# A nanobody against a DUF2384 domain-containing protein

The starting design is a 112-residue nanobody that lies across a mostly helical surface of a DUF2384 domain-containing protein from Pseudomonadota.

Target sequence: MAGQLQDVSIPHDVQERTALVTFIKIAEAWGLTTDQQIVLLGAPARSTFFKWKKEGGAIPSDTLERISHVFSIYKCLNILFPDPQRADQWIKRENKYWHGRSALDHMMKGRMADLIDVRRYLDAQRGG

Starting nanobody: EVQLVESGGGLVQAGGSLRLSCVASGIELSFDFAAWYRQPPGNERDWVATIFVGITTYADSVKGRFTVSRDNAKNTLYLQMNSLEPEDTATYYCWDFDRKIWGQGTLVTVSS

Modelled complex:
Amino acid sequence: MAGQLQDVSIPHDVQERTALVTFIKIAEAWGLTTDQQIVLLGAPARSTFFKWKKEGGAIPSDTLERISHVFSIYKCLNILFPDPQRADQWIKRENKYWHGRSALDHMMKGRMADLIDVRRYLDAQRGG
Amino acid sequence: EVQLVESGGGLVQAGGSLRLSCVASGIELSFDFAAWYRQPPGNERDWVATIFVGITTYADSVKGRFTVSRDNAKNTLYLQMNSLEPEDTATYYCWDFDRKIWGQGTLVTVSS
């Protein structure tokens, strides 16, 4: 059990603030609209999302997990594509794996599993 | 056991500069996903800056004055603090997201 790192009390405000600010910068790099950002976060109310951005607040663990998958996707893209512009543009490109839809289109279905699917796809592209 | 160790704090006059460093004891950390936080006297810990891959982000209060960076060859995270103000007085902590660990902190005191 990896309990030693998990046994350390992590202040919620520290984790939530850093995670949200970094997520927003990734979303900006990918050119995502506010509505697309909200879907990735598990569809919080629009007012709740803006409250989080302005003053922080308690972010649900489900939303933090979604953010972690987005981070993994972003990191993997920057390993796969030496050109940062190509790495950032990939999320919106047509992909035959999703029948001509983009990875972003797939994630807009809104489920945690949809984010995990994109992460797993990218892991497989690295050759494992 | 792994600990992060911050250094470089001290007393500095307003308008001055300091460079903080953070290293891991006992293992090598690359700081691919890391942050600086600070705790002003009598206050809660506030976020200062984050580095993730090639993205850096900053709190509004330090934007343009502070720069987070890392040296992968030395496995060291840095915070360059310029144009320091008395309001920057705090204990500064580094945080590593992959291992979810804090440092012990380094005190920065900015005198007017």

Numbering runs sequentially along each chain and follows no antibody scheme. In the binder's CDR2, F52, V53, I55 and T57 together cover two helical stretches of the target, V21 to I26 and F71 to N78. From CDR1, D32 forms a salt bridge with target K75 and F33 meets target F71. CDR3 and framework residues rest against the target between I10 and V21.

All structures and effects described here are computed, and none has been confirmed by experiment.

## CDR2 and the target helices

With F52V, the predicted association with the target deteriorates sharply. Binder F52 nestles among target T22, I26, F71 and Y74, whereas the valine mutant cannot be placed reliably. Valine is probably too small to span this largely nonpolar site, and the starting design remains the running best.

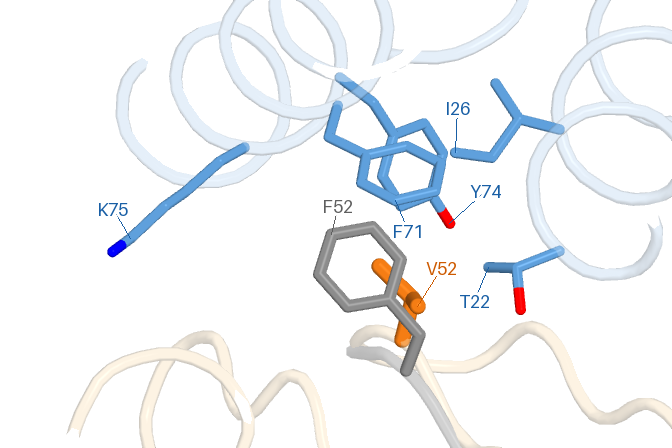
F52V beside target T22, I26, F71, Y74 and K75, with the old side chain gray, the new one orange and target residues blue. In every panel, a dashed line is a polar contact in that particular model; the text goes by what most predictions agree on, which may be fewer bonds.

The neighboring mutation V53L is predicted to destabilize binding. Valine touches target Y74, K75 and N78, while leucine keeps the first two and loses N78. Its different branching may fit this pose less well, and the mutation is set aside.

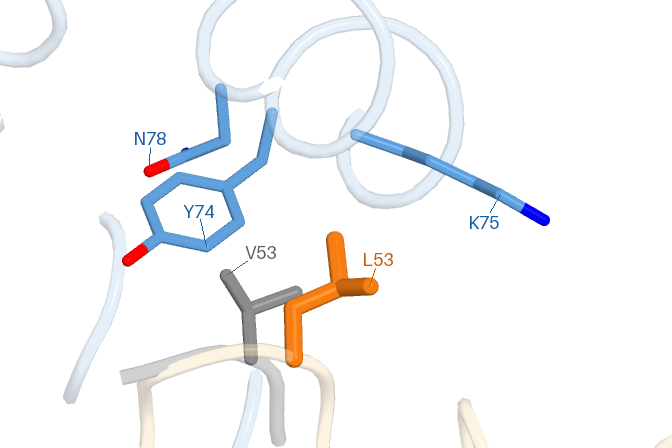
V53L with target Y74, K75 and N78.

## The patch around target D88

Adding G54R and T56I in CDR2 and D98E in CDR3 is expected to make binding tighter. Glycine has no lasting target contact, but arginine hydrogen-bonds to target Y74 and N78, lies against P84 and forms a salt bridge with D88. Binder position 56 loses a faint contact with target K25, and position 98 only grazes target K75 before and after. The pose shifts, bringing binder W102 onto target V8.

Arginine looks the likeliest contributor, although this mutant cannot separate the three mutations. All are carried into the new running best.

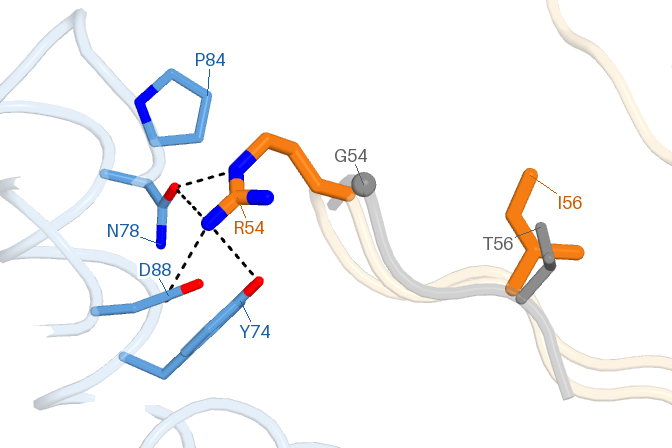
G54R and T56I, with target Y74, N78, P84 and D88.

Mutant R54L is modelled as a severely compromised binder. Leucine still touches target P84, but the hydrogen bonds and salt bridge disappear and the pose moves. Nonpolar contact alone seems insufficient at this polar patch, so arginine stays.

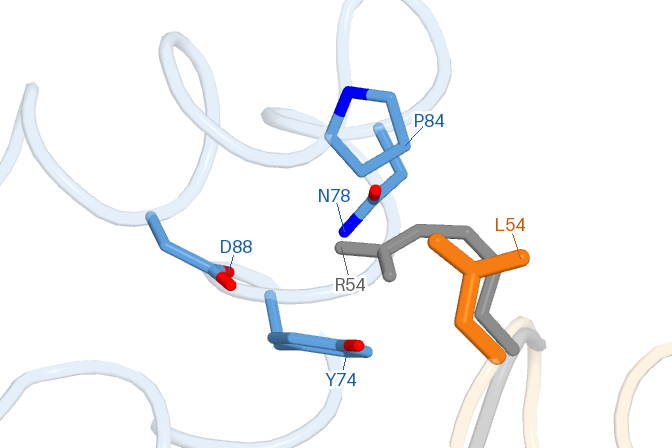
R54L with target Y74, N78, P84 and D88.

Bearing T50N, R54V and F97T, the nanobody is predicted to bind far less strongly. In the running best, T50 of CDR2 and F97 of CDR3 both lean on target T18, while the mutant has no dependable pose. Valine cannot supply arginine's polar bonds and threonine lacks the aromatic ring, but the loss cannot be assigned to any one mutation.

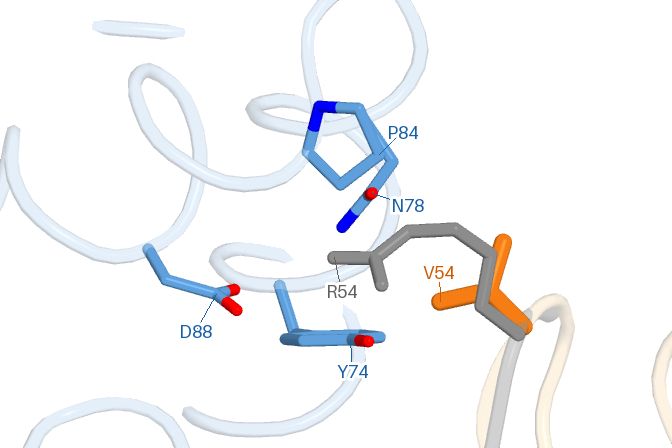
R54V laid onto the earlier design's pose, with target Y74, N78, P84 and D88.

Together, F33R, R54E and F97L are expected to strongly disfavor complex formation. No credible bound arrangement emerges. In the previous pose, glutamate would face the like charge of target D88, arginine would replace the ring touching target F71, and leucine would offer target T18 a smaller surface. Any of these could contribute, and none is kept.

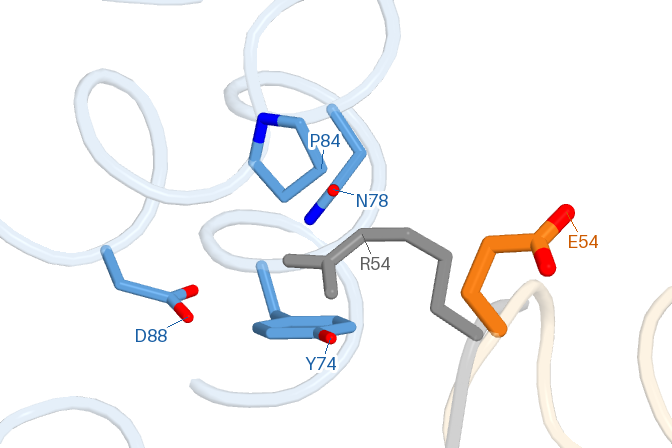
R54E laid onto the earlier design's pose, with target Y74, N78, P84 and D88.

With F52G, R54L and F97L, the computed association worsens greatly, and the binder's placement becomes uncertain. The mutant gives up two aromatic contacts along with the salt bridge to target D88. This agrees with the single mutants at positions 52 and 54, but says little about F97L itself. The running best is unchanged.

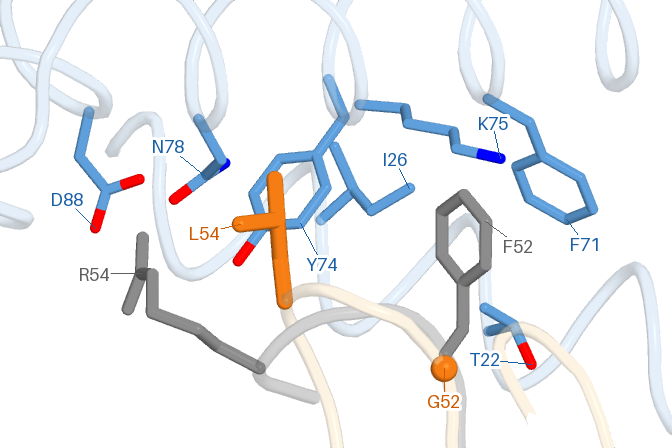
R54L and F52G laid onto the earlier design's pose, with target T22, I26, F71, Y74, K75, N78 and D88.

## Along CDR2 and into CDR3

The CDR2 mutation T57D is predicted to be about neutral for binding. Threonine touches target V21 and K25, and aspartate retains only K25. An acid beside a lysine might seem attractive, but no salt bridge appears, and threonine is retained.

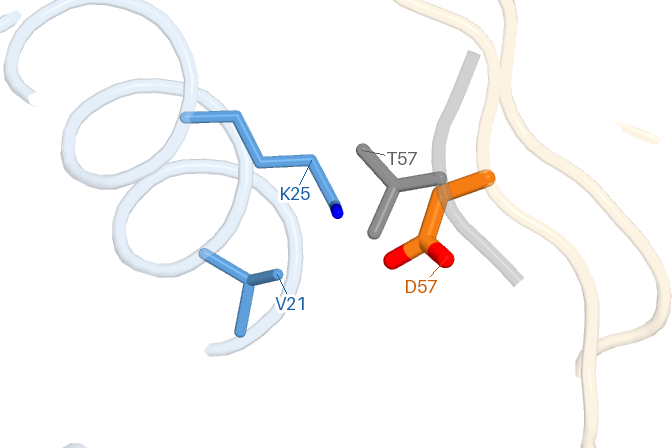
T57D with target V21 and K25.

Introducing R54K should leave predicted binding much the same. Lysine preserves the salt bridge to target D88 and hydrogen-bonds to N78 and the backbone of P84, while touching Y74 without arginine's hydrogen bond. Set beside R54L, this suggests that the patch wants a long, positively charged hydrogen-bond donor. The running best keeps arginine.

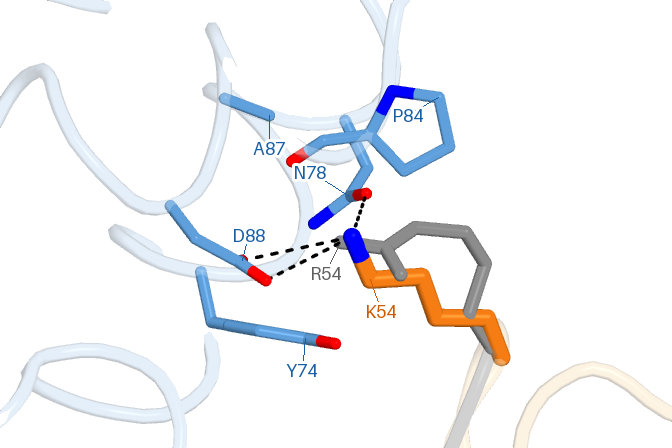
R54K with target Y74, N78, P84, A87 and D88.

Mutant W95P, in CDR3, is modelled as roughly equivalent to the running best. Proline loses tryptophan's contact with target I10, as does binder Y37. In the shifted pose, however, binder F31 reaches target K75 and I79, and binder I55 reaches target T22. These gains may offset the losses, and the mutation is not adopted.

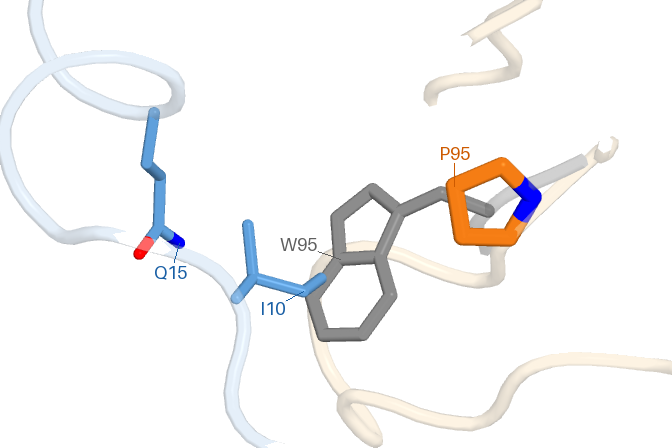
W95P with target I10 and Q15.

## The surface around target Y74

Carrying F52E, the nanobody is predicted to bind much more weakly. It finds no reliable pose, plausibly because the site lined by target T22, I26, F71 and Y74 would strip water from the carboxylate with little compensation. Phenylalanine stays.

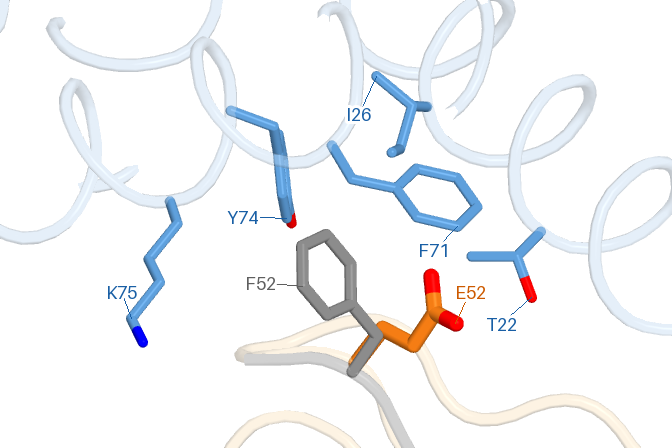
F52E with target T22, I26, F71, Y74 and K75.

V53L, now made alongside R54, I56 and E98, is expected to favor complex formation. Leucine again touches target Y74 and K75 and loses N78, but this time the pose shifts. Binder F33 gains target T18 and T22, and binder Y37 hydrogen-bonds to the backbone of target V14 while leaving I10. Binder D32 loses its salt bridge to target K75, and binder T50 leaves target T18.

This mutant becomes the running best. A mutation that hurt the starting design helps here, perhaps because binder R54 now engages target N78, or because the new pose fits better overall.

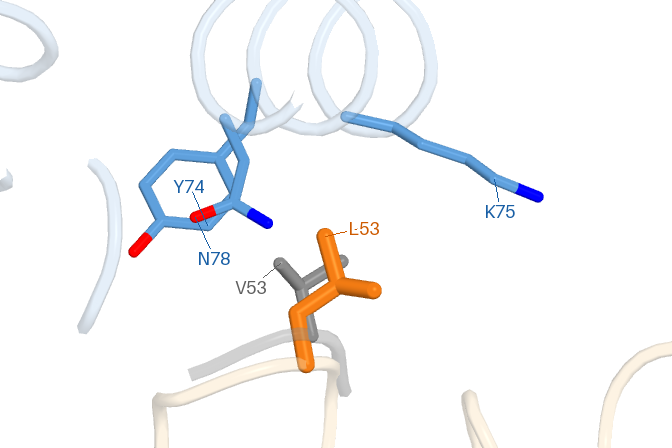
V53L with target Y74, K75 and N78.

With I55L, the predicted association improves. Both isomers lie against target K25, I26 and Y74, so the list of partners does not explain the gain. Leucine's shape may let CDR2 settle differently, since binder R54 gains a hydrogen bond to the backbone of target P84. L55 joins the running best.

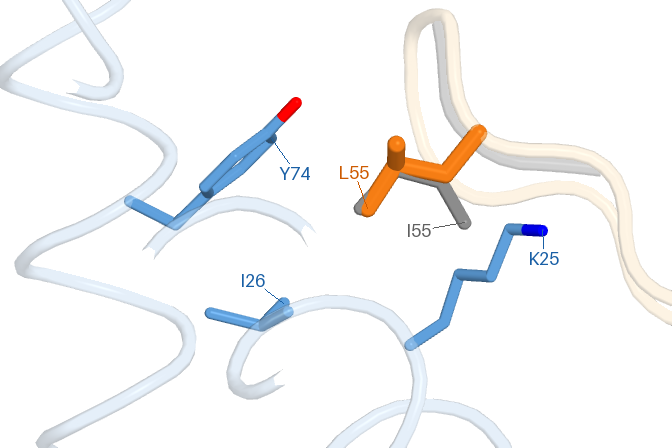
I55L with target K25, I26 and Y74.

In this background, F52V is computed to destabilize binding. Valine reaches target T22, F71 and Y74 but falls short of I26, and binder R54 loses its hydrogen bond to target Y74. Binder F97 trades target Q15 and A19 for I10 and V14. The penalty is milder than in the starting design, possibly because the surrounding contacts now hold the pose, but phenylalanine stays.

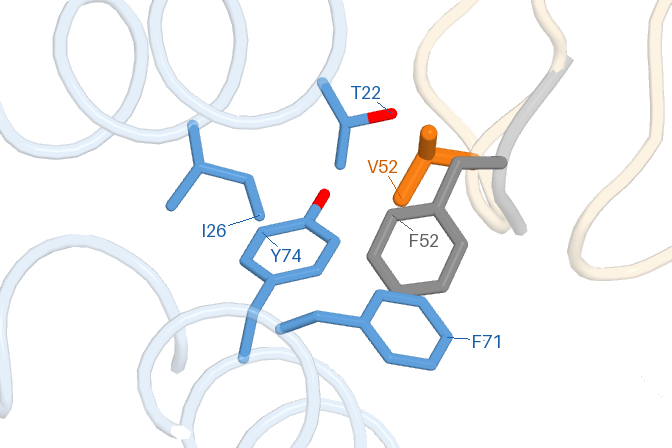
F52V with target T22, I26, F71 and Y74.

Introducing F52S is expected to make binding far weaker. Serine touches and hydrogen-bonds to target T22 but abandons I26, F71 and Y74. Among other rearrangements, binder D32 regains its salt bridge with target K75. These polar gains apparently cannot replace the ring's packing, and the mutant is dropped.

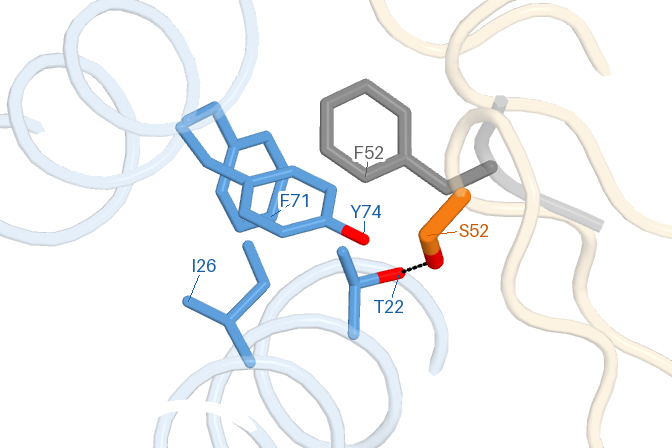
F52S with target T22, I26, F71 and Y74.

Mutant F52E, now with L53 and L55 present, is modelled as a badly compromised binder. The ring's contacts again give way to an undetermined pose, suggesting that the revised loop cannot compensate for a charge in this site. The running best stands.

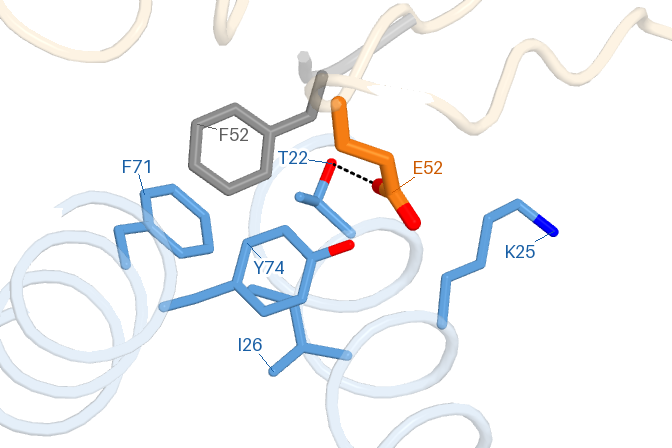
F52E with target T22, K25, I26, F71 and Y74.

## Near target K25 and Q4

Bearing I56T, which restores the starting CDR2 residue, the nanobody is predicted to bind with about the same strength. Either side chain merely brushes target K25. Elsewhere, binder W95 gains target Q15 and T18, while binder R45 loses its salt bridge to target D13 and binder W102 leaves target P11. Isoleucine is kept, although it appears dispensable in this background.

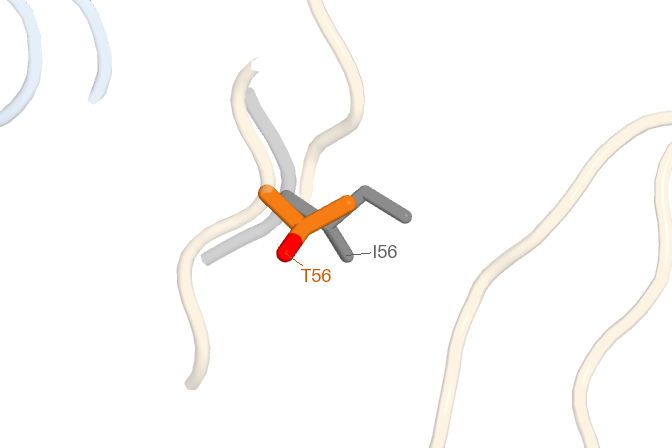
I56T, with no target residue close enough to be drawn.

I101V, in CDR3, is expected to leave complex formation essentially unaffected. Isoleucine only skims target Q4, and valine has no persistent partner. Binder R54 loses its hydrogen bond to the backbone of target P84 at no evident cost, which cautions against crediting that bond for the effect of I55L. The mutation is not carried forward.

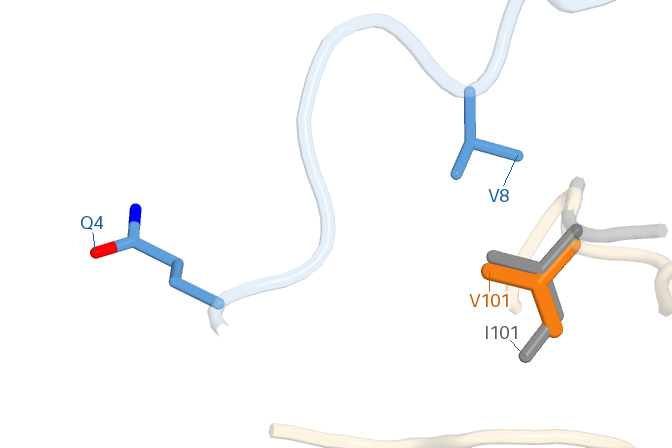
I101V with target Q4 and V8.

## The interface as a whole

The best design overall carries V53L, G54R, I55L, T56I and D98E. It is predicted to bind far better than the starting design, and its interface is modelled with confidence.

Final nanobody: EVQLVESGGGLVQAGGSLRLSCVASGIELSFDFAAWYRQPPGNERDWVATIFLRLITYADSVKGRFTVSRDNAKNTLYLQMNSLEPEDTATYYCWDFERKIWGQGTLVTVSS

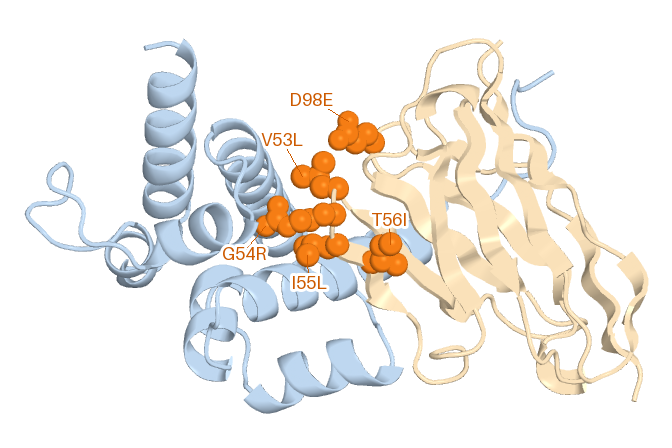
The whole final complex, with the target pale blue, the binder pale orange and side chains that differ from the start as orange spheres.

The predictions favor an interface built around binder positions 52 to 55. Position 52 wants a large nonpolar side chain against target T22, I26, F71 and Y74, with phenylalanine the best of those tried. Position 54 wants arginine or lysine to reach target N78 and D88. Leucine is preferred to isoleucine at 55, and to valine at 53 only in the background containing R54, I56 and E98.

Binder F33 and F97, with framework Y37, R45, W47 and W102, extend the modelled interface, although none was mutated alone. The single mutations tried at 56, 57, 95 and 101 make little difference. The choices to avoid are small or acidic residues at 52 and loss of the long, positively charged side chain at 54.